Fitting a nanobody to a TfoX C-terminal domain

How does a binder cover exposed leucines while satisfying the polar and charged groups around them? That is the problem posed by this mostly helical site on a TfoX C-terminal domain-containing protein from Planctomycetota. All structures and binding effects here are computed, and none is an experimental measurement.

Target sequence: MLTWACVGESSMSSKIRMLRNIGPLSSRWLRDAGLIFVDQLRSLGPVAVYQLLQSKGYPVSRNLLWALAAGLQDRDWRELTLDEKSQLEKQLLE

Starting nanobody: QVQLVESGGGLVQAEGSLRLSCLVSGDINDFYVLGWYRQAPGKQREFVARIFPEDLTNYADSVRGRFTISKDNSKKTLYLQMGSLQPEDTAVYYCRLRFGKIYWGQGTQVTVSS

This is the structural model for those sequences.
Amino acid sequence: MLTWACVGESSMSSKIRMLRNIGPLSSRWLRDAGLIFVDQLRSLGPVAVYQLLQSKGYPVSRNLLWALAAGLQDRDWRELTLDEKSQLEKQLLE
Amino acid sequence: QVQLVESGGGLVQAEGSLRLSCLVSGDINDFYVLGWYRQAPGKQREFVARIFPEDLTNYADSVRGRFTISKDNSKKTLYLQMGSLQPEDTAVYYCRLRFGKIYWGQGTQVTVSS
Repeated sequence: MLTWACVGESSMSSKIRMLRNIGPLSSRWLRDAGLIFVDQLRSLGPVAVYQLLQSKGYPVSRNLLWALAAGLQDRDWRELTLDEKSQLEKQLLE
Repeated sequence: QVQLVESGGGLVQAEGSLRLSCLVSGDINDFYVLGWYRQAPGKQREFVARIFPEDLTNYADSVRGRFTISKDNSKKTLYLQMGSLQPEDTAVYYCRLRFGKIYWGQGTQVTVSS
């Protein structure tokens, strides 16, 4: 019996400009980098997105990394724990 | 599902050149990061080079100007062209894909003799 009939498909991916914690400036940088939809951010992950923007020369700060990671979880970036921030910093070195 | 297979390693003389390949198999879209990492005996694995969507590249300082990362989308293959090789470049070289999660290849040995 088919099991994939139980796997729903989202009819529309949310746009990055609507993502929690992402302001107009960050949204523009992401769009200029070819990133419009939240599913694209999930595919790359917040660390890779941060590194991409950094490599394109945007003046990114760690607050952007927190904003991306928390936003993908529908959390305020100020809610990230020190442990979560440490794990993100560790991924930057990889 | 997703697999990475490196090839092209071997023994090469100092100042020589070598090209590594990484065949990527599986269903992925265009929003991924591919890269090369290396691990020398007794050392931690370190970043070498990565390629982002739209072919933006990023290199470790130790290899900038000597190594070139590239890909061929039609062959689903990532490359590392290594030039001006030195004994300090001796390591196992790993292909790495970030696509949702991180995938690693098995590694290929590069040995640079003096």

Numbering runs sequentially along each chain, without an antibody numbering scheme. At the start, the nanobody's CDR1 loop lies against the target's Leu35 and Gln40, CDR2 against Leu44 and the helix from Gln51 to Lys56, and CDR3 against Ser43 and Leu44. Each round mutates the incumbent, the best nanobody so far, and is judged against it.

Round 1. I'm tempted to drop the variant with Arg50 to Gln and Leu56 to Arg from the panel. Would that mean missing a better binder? Prediction: No, drop it; binding declines sharply. In the incumbent's CDR2, Arg50 hydrogen-bonds to the backbone of the target's Glu94, and Leu56 rests on its Ser55 and Lys56. The variant cannot be placed reliably. Glutamine may fall short of Glu94, or the new arginine may repel Lys56.

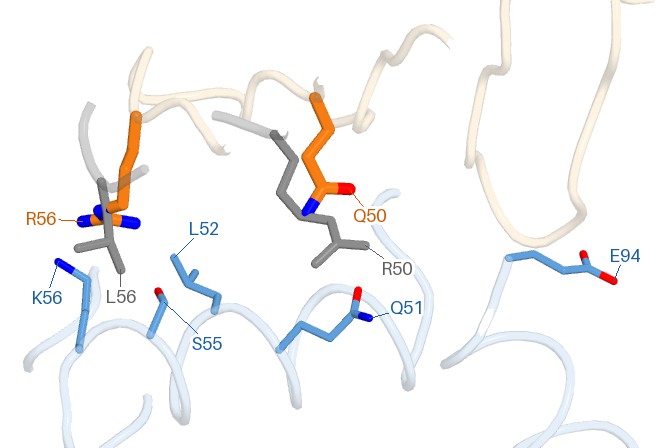
Leu56 to Arg and Arg50 to Gln, with old side chains in gray, new ones in orange, and target residues including Ser55, Lys56 and Glu94 in blue. The close-ups each come from a single predicted structure, whose polar contacts are dashed; the text follows the consensus of the predictions, so the two can differ.

Round 2. Would ordering Phe31 to Leu with Ile102 to Leu give me a better binder than I have now? Prediction: No, a worse binder. In CDR1, Phe31 covers the target's Leu35 and Gln40. Leucine keeps Gln40 and adds packing and a main-chain hydrogen bond to Ser43, but leaves Leu35. In CDR3, position 102 loses its faint contact with the target's Glu94. Uncovering the hydrophobic Leu35 may contribute, though neither mutation is tested alone.

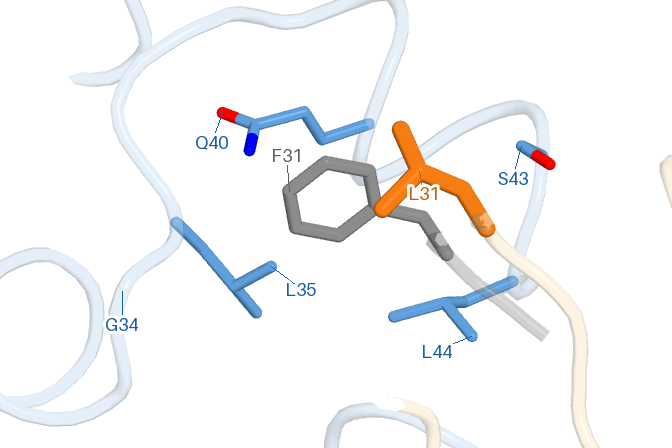
Phe31 to Leu, beside the target's Leu35, Gln40 and Ser43.

Round 3. Tell me plainly whether Leu56 to Gly with Arg98 to Lys helps or harms binding. Prediction: It harms, badly. The incumbent's Arg98, in CDR3, lies on the target's Leu44 and hydrogen-bonds to Gln91. Lysine keeps the charge but lacks the flat guanidinium group, while glycine removes the side chain that meets the target's Ser55 and Lys56. No dependable complex emerges, and either loss could be responsible.

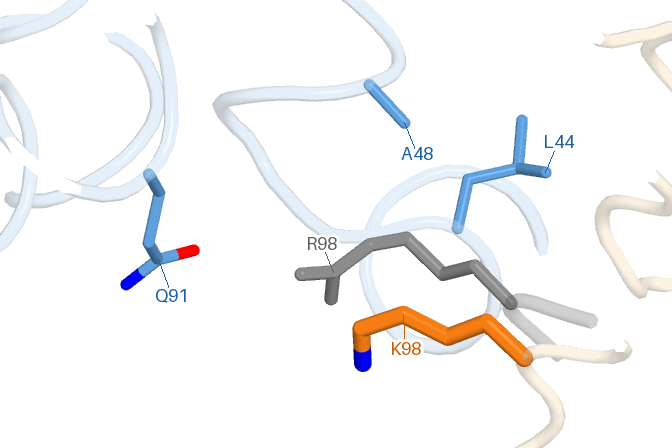
Arg98 to Lys, near the target's Leu44 and Gln91.

Round 4. Is the Leu56 to Val variant a gain, a loss or neutral for binding? Prediction: A gain. Position 56 still touches the target's Lys56 but trades Ser55 for Leu52. A compact, branched side chain against that leucine plausibly makes a better hydrophobic fit, even though the nanobody's Arg98 loses its hydrogen bond to the target's Gln91. Val56 joins the incumbent.

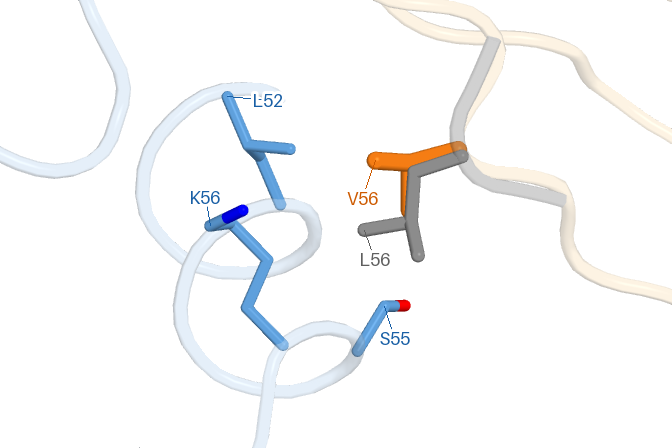
Leu56 to Val, with the target's Leu52, Ser55 and Lys56.

Round 5. Suppose I drop Val33 to Ser with Phe52 to Tyr from the panel. Would I miss a better binder? Prediction: No, drop it; binding falls steeply. Phe52 in CDR2 sits against the target's Ala48, Gln51 and Leu52, and Val33 in CDR1 grazes Leu44 and Ala48. The variant finds no convincing position. Both mutations bring a hydroxyl to a largely nonpolar patch, where it may shed water without finding a partner.

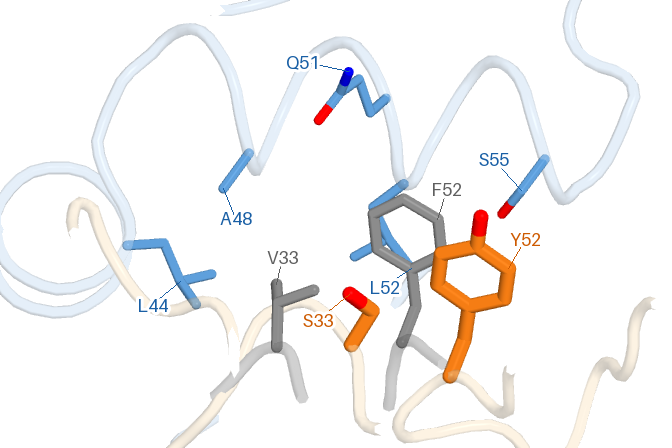
Phe52 to Tyr and Val33 to Ser, facing the target's Leu44, Ala48, Gln51 and Leu52.

Round 6. Would ordering Phe31 to His with Tyr32 to Phe give me a better binder? Prediction: No, an equivalent one. His31 keeps the target's Gln40 and bonds through its backbone to Ser43, but gives up Leu35. Position 32 goes from brushing the target's Leu44 to leaning on Trp4. The nanobody's Val24 and Ile28 also meet Trp4, and its Asn29 meets Ala5. Gains and losses may cancel, and the incumbent stays.

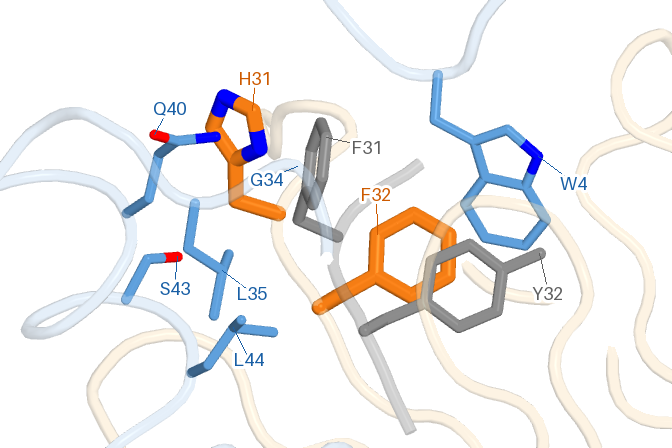
Phe31 to His and Tyr32 to Phe, with the target's Trp4, Leu35, Gln40 and Ser43.

Round 7. Plainly, does Asp27 to Ala with Arg98 to His help or harm binding? Prediction: It harms. Asp27 in CDR1 has no lasting hold on the target, and alanine only skims its Trp4. His98 hydrogen-bonds to the backbone of the target's Leu44 but no longer packs against that residue. Arginine's long side chain may cover the leucine better, although the Ala27 mutation could share the blame.

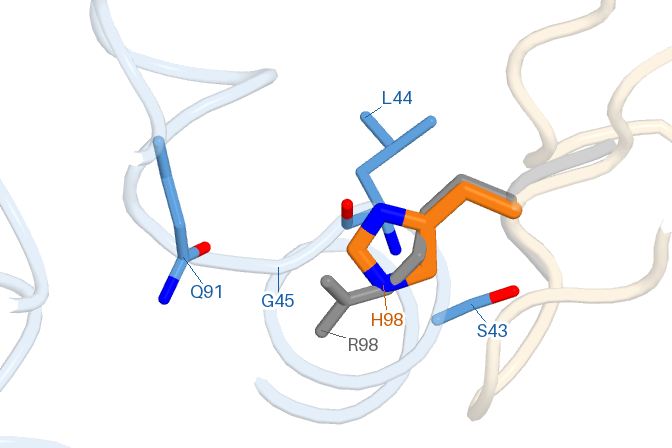
Arg98 to His, beside the target's Ser43, Leu44 and Gly45.

Round 8. Label Val56 to Leu with Arg98 to Gln as gain, loss or neutral for binding. Prediction: Loss. The restored leucine touches the target's Ser55 instead of Leu52 and Lys56, and the nanobody's Phe52 slips off the target's Ala48. Gln98 still lies on the target's Leu44. Undoing round 4 could account for the decline, so the effect of glutamine remains uncertain.

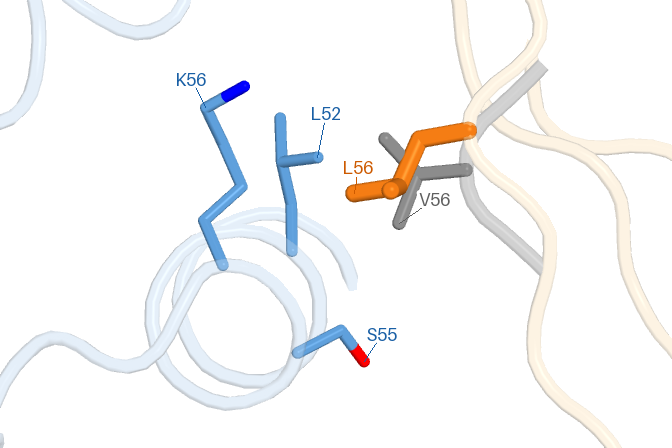
Val56 to Leu, with the target's Leu52, Ser55 and Lys56.

Round 9. I'm tempted to drop Phe31 to Tyr with Gly100 to Tyr. Would that mean missing a better binder? Prediction: Yes, keep it; it binds far better. Tyr31 retains the packing on the target's Leu35 and Gln40, adding a hydrogen bond to Gln40 and a main-chain bond to Ser43. In CDR3, Tyr100 preserves glycine's backbone pairing with the target's Ser43, now also covering Asp39, Arg42 and Ser43 and hydrogen-bonding to Asp39. The nanobody's Arg98 gains bonds to the backbone of the target's Arg42 and Ser43. Rings tipped with hydroxyls seem to suit this polar surface, though the credit cannot be divided. Both tyrosines carry forward.

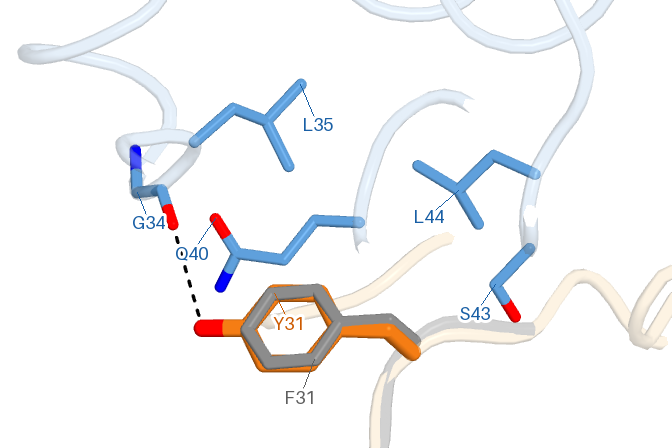
Phe31 to Tyr, next to the target's Leu35, Gln40 and Ser43.

Round 10. Would ordering Tyr32 to Val with Glu54 to Gly improve on the binder I have now? Prediction: Yes, it gives a better binder. Tyr32 only brushes the target's Ser43 and Leu44, and valine only Leu44. In CDR2, glycine gives up Glu54's light contact with the target's Ala33 and Gly34. The nanobody shifts, bringing its Val33 onto the target's Leu44. Trimming the side chains may allow this seating, since their own contacts explain little. Both mutations enter the incumbent.

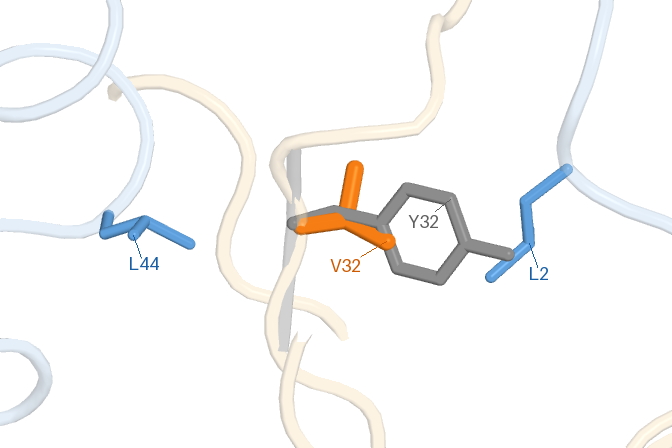
Tyr32 to Val near the target's Leu2 and Leu44, with the old binder laid onto the new pose.

Round 11. Tell me plainly whether Gly26 to Asp with Phe52 to Ile helps or harms binding. Prediction: It harms, severely. Gly26 in CDR1 makes no regular contact, whereas Phe52 spans the target's Ala48, Gln51 and Leu52. The variant has no trustworthy placement. Isoleucine is hydrophobic too, so the ring's shape may matter, but replacing a flexible glycine could also disturb CDR1.

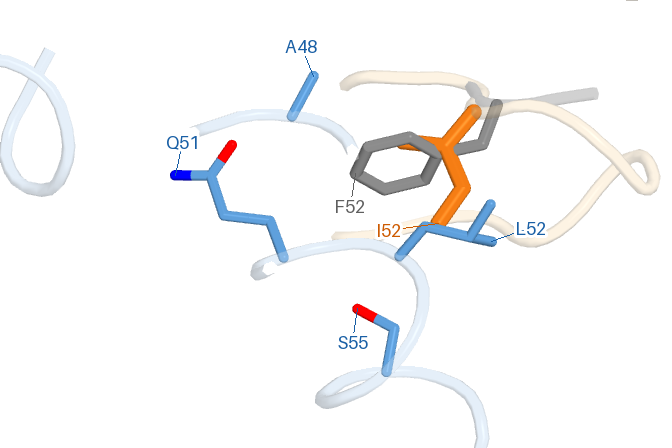
Phe52 to Ile by the target's Ala48, Gln51 and Leu52, with the variant laid onto the earlier design's pose.

Round 12. For binding, is Asp30 to Ile with Val32 to Ile a gain, a loss or neutral? Prediction: Neutral. In CDR1, position 30 loses a glancing contact with the target's Trp4, and position 32 still just reaches Leu44. The nanobody's Val33 stops packing on that leucine at no evident cost, which cautions against crediting that contact alone for round 10. The incumbent is unchanged.

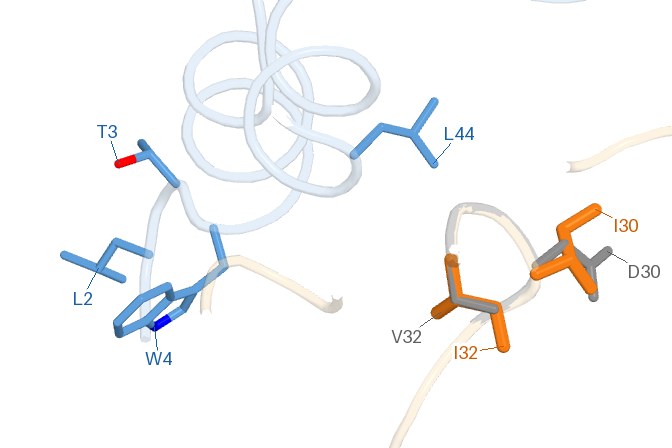
Asp30 to Ile and Val32 to Ile, near the target's Trp4 and Leu44.

Round 13. If I drop Ile28 to Leu from the panel, do I miss a better binder? Prediction: No, it binds about the same. Ile28 in CDR1 hardly reaches the target's Trp4, and leucine makes no persistent contact. So marginal a contact probably contributes little, and Ile28 stays.

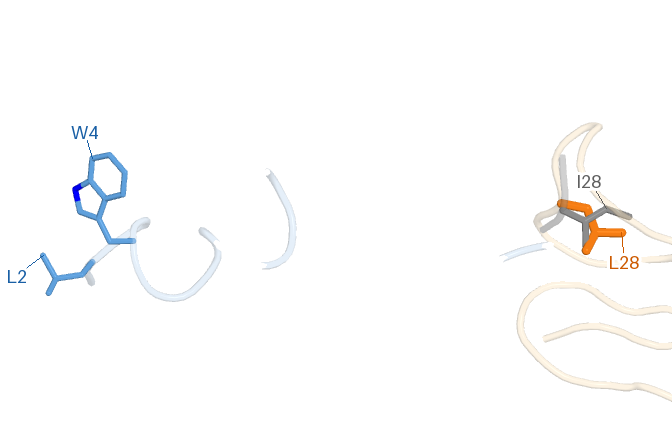
Ile28 to Leu, with the target's Leu2 and Trp4.

Round 14. Would ordering Asn29 to Gly give me a better binder than the incumbent? Prediction: No, an equivalent binder. Glycine gives up this CDR1 position's packing on the target's Ala5. The nanobody moves, so that its Tyr31 gains a hydrogen bond to the backbone of the target's Gly34 while its Val33 leaves Leu44. The exchange appears roughly even, and Asn29 remains.

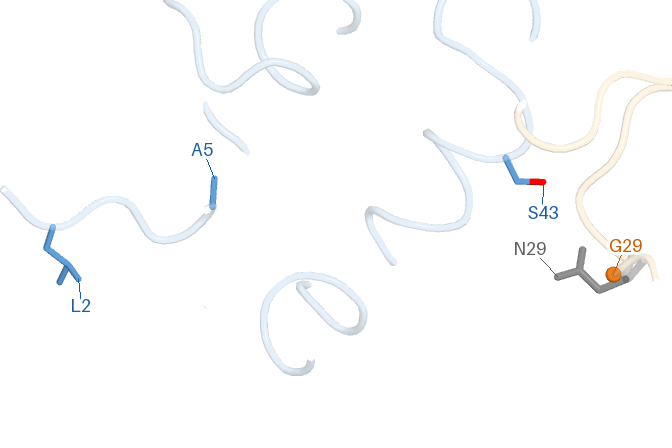
Asn29 to Gly, with the target's Leu2, Ala5 and Ser43.

Round 15. In plain terms, does Phe52 to Gln with Thr57 to Ile help or harm binding? Prediction: It harms, greatly. Thr57 in CDR2 just grazes the target's Ser55, while glutamine replaces the ring lying on its Ala48, Gln51 and Leu52. No credible arrangement of the complex results. Tyrosine, isoleucine and glutamine at 52 share this fate, which suggests a need for a nonpolar ring, although each comes with a second mutation.

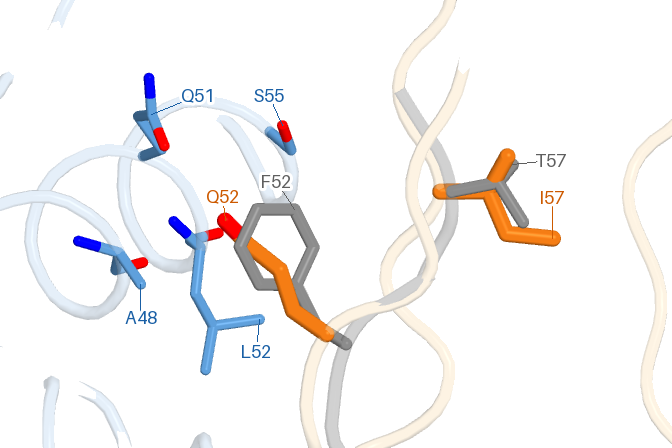
Phe52 to Gln and Thr57 to Ile by the target's Ala48, Gln51, Leu52 and Ser55, with the variant laid onto the earlier design's pose.

Round 16. Label Asn29 to Asp with Tyr31 to Arg as gain, loss or neutral for binding. Prediction: Loss. The nanobody shifts, and Asp29 lets go of the target's Ala5. Arg31 keeps the main-chain bond to the target's Ser43 but loses the packing on Leu35 and Gln40 and the hydrogen bond to Gln40. Since round 14 tolerates losing Ala5, the missing tyrosine is the likelier cause, though aspartate's charge may contribute.

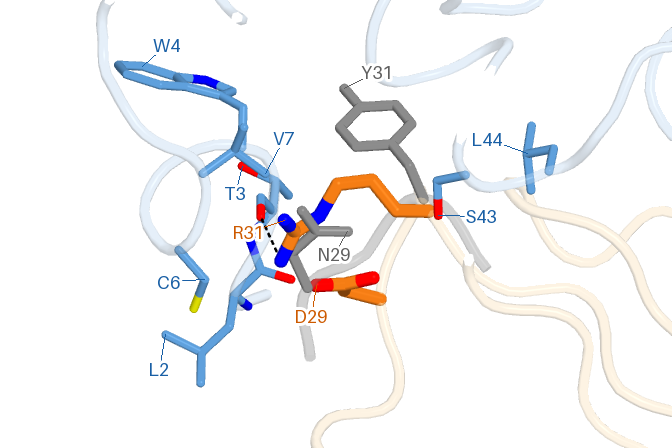
Tyr31 to Arg and Asn29 to Asp, with target residues including Trp4, Ser43 and Leu44.

The best design overall is the incumbent from round 10, carrying Phe31 to Tyr, Tyr32 to Val, Glu54 to Gly, Leu56 to Val and Gly100 to Tyr. It is predicted to bind far better than the starting nanobody, with a confidently modelled interface.

Final nanobody: QVQLVESGGGLVQAEGSLRLSCLVSGDINDYVVLGWYRQAPGKQREFVARIFPGDVTNYADSVRGRFTISKDNSKKTLYLQMGSLQPEDTAVYYCRLRFYKIYWGQGTQVTVSS

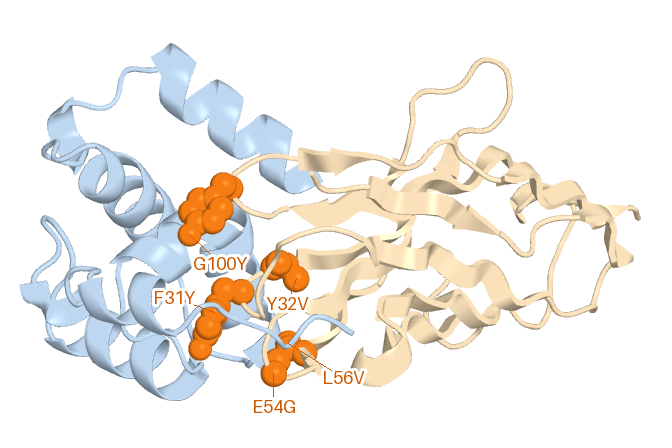
The final complex, with the target in pale blue, the nanobody in pale orange, and side chains that differ from the start as orange spheres.

What does this target want from a binder? The predictions favor nonpolar side chains over its Leu44, Ala48 and Leu52, supplied by the nanobody's Phe52, Pro53, Val33 and a compact Val56. On the more polar surface they favor tyrosines that both pack and hydrogen-bond: Tyr31 on the target's Leu35 and Gln40, and Tyr100 on its Asp39, Arg42 and Ser43. They also favor keeping the nanobody's Arg98, which covers the target's Leu44 and bonds to the neighboring backbone. The nanobody's Tyr37 and Arg50 hold the backbone of the target's Glu94 in both the starting and final models.

The predictions argue against replacing Phe52 or Arg98, putting arginine or glycine at 56, or trading Tyr31 for arginine, with the caveat that all these come from paired mutations. The nanobody's positions 28 to 30 appear tolerant, and extra contact with the target's Trp4 brings no clear predicted benefit.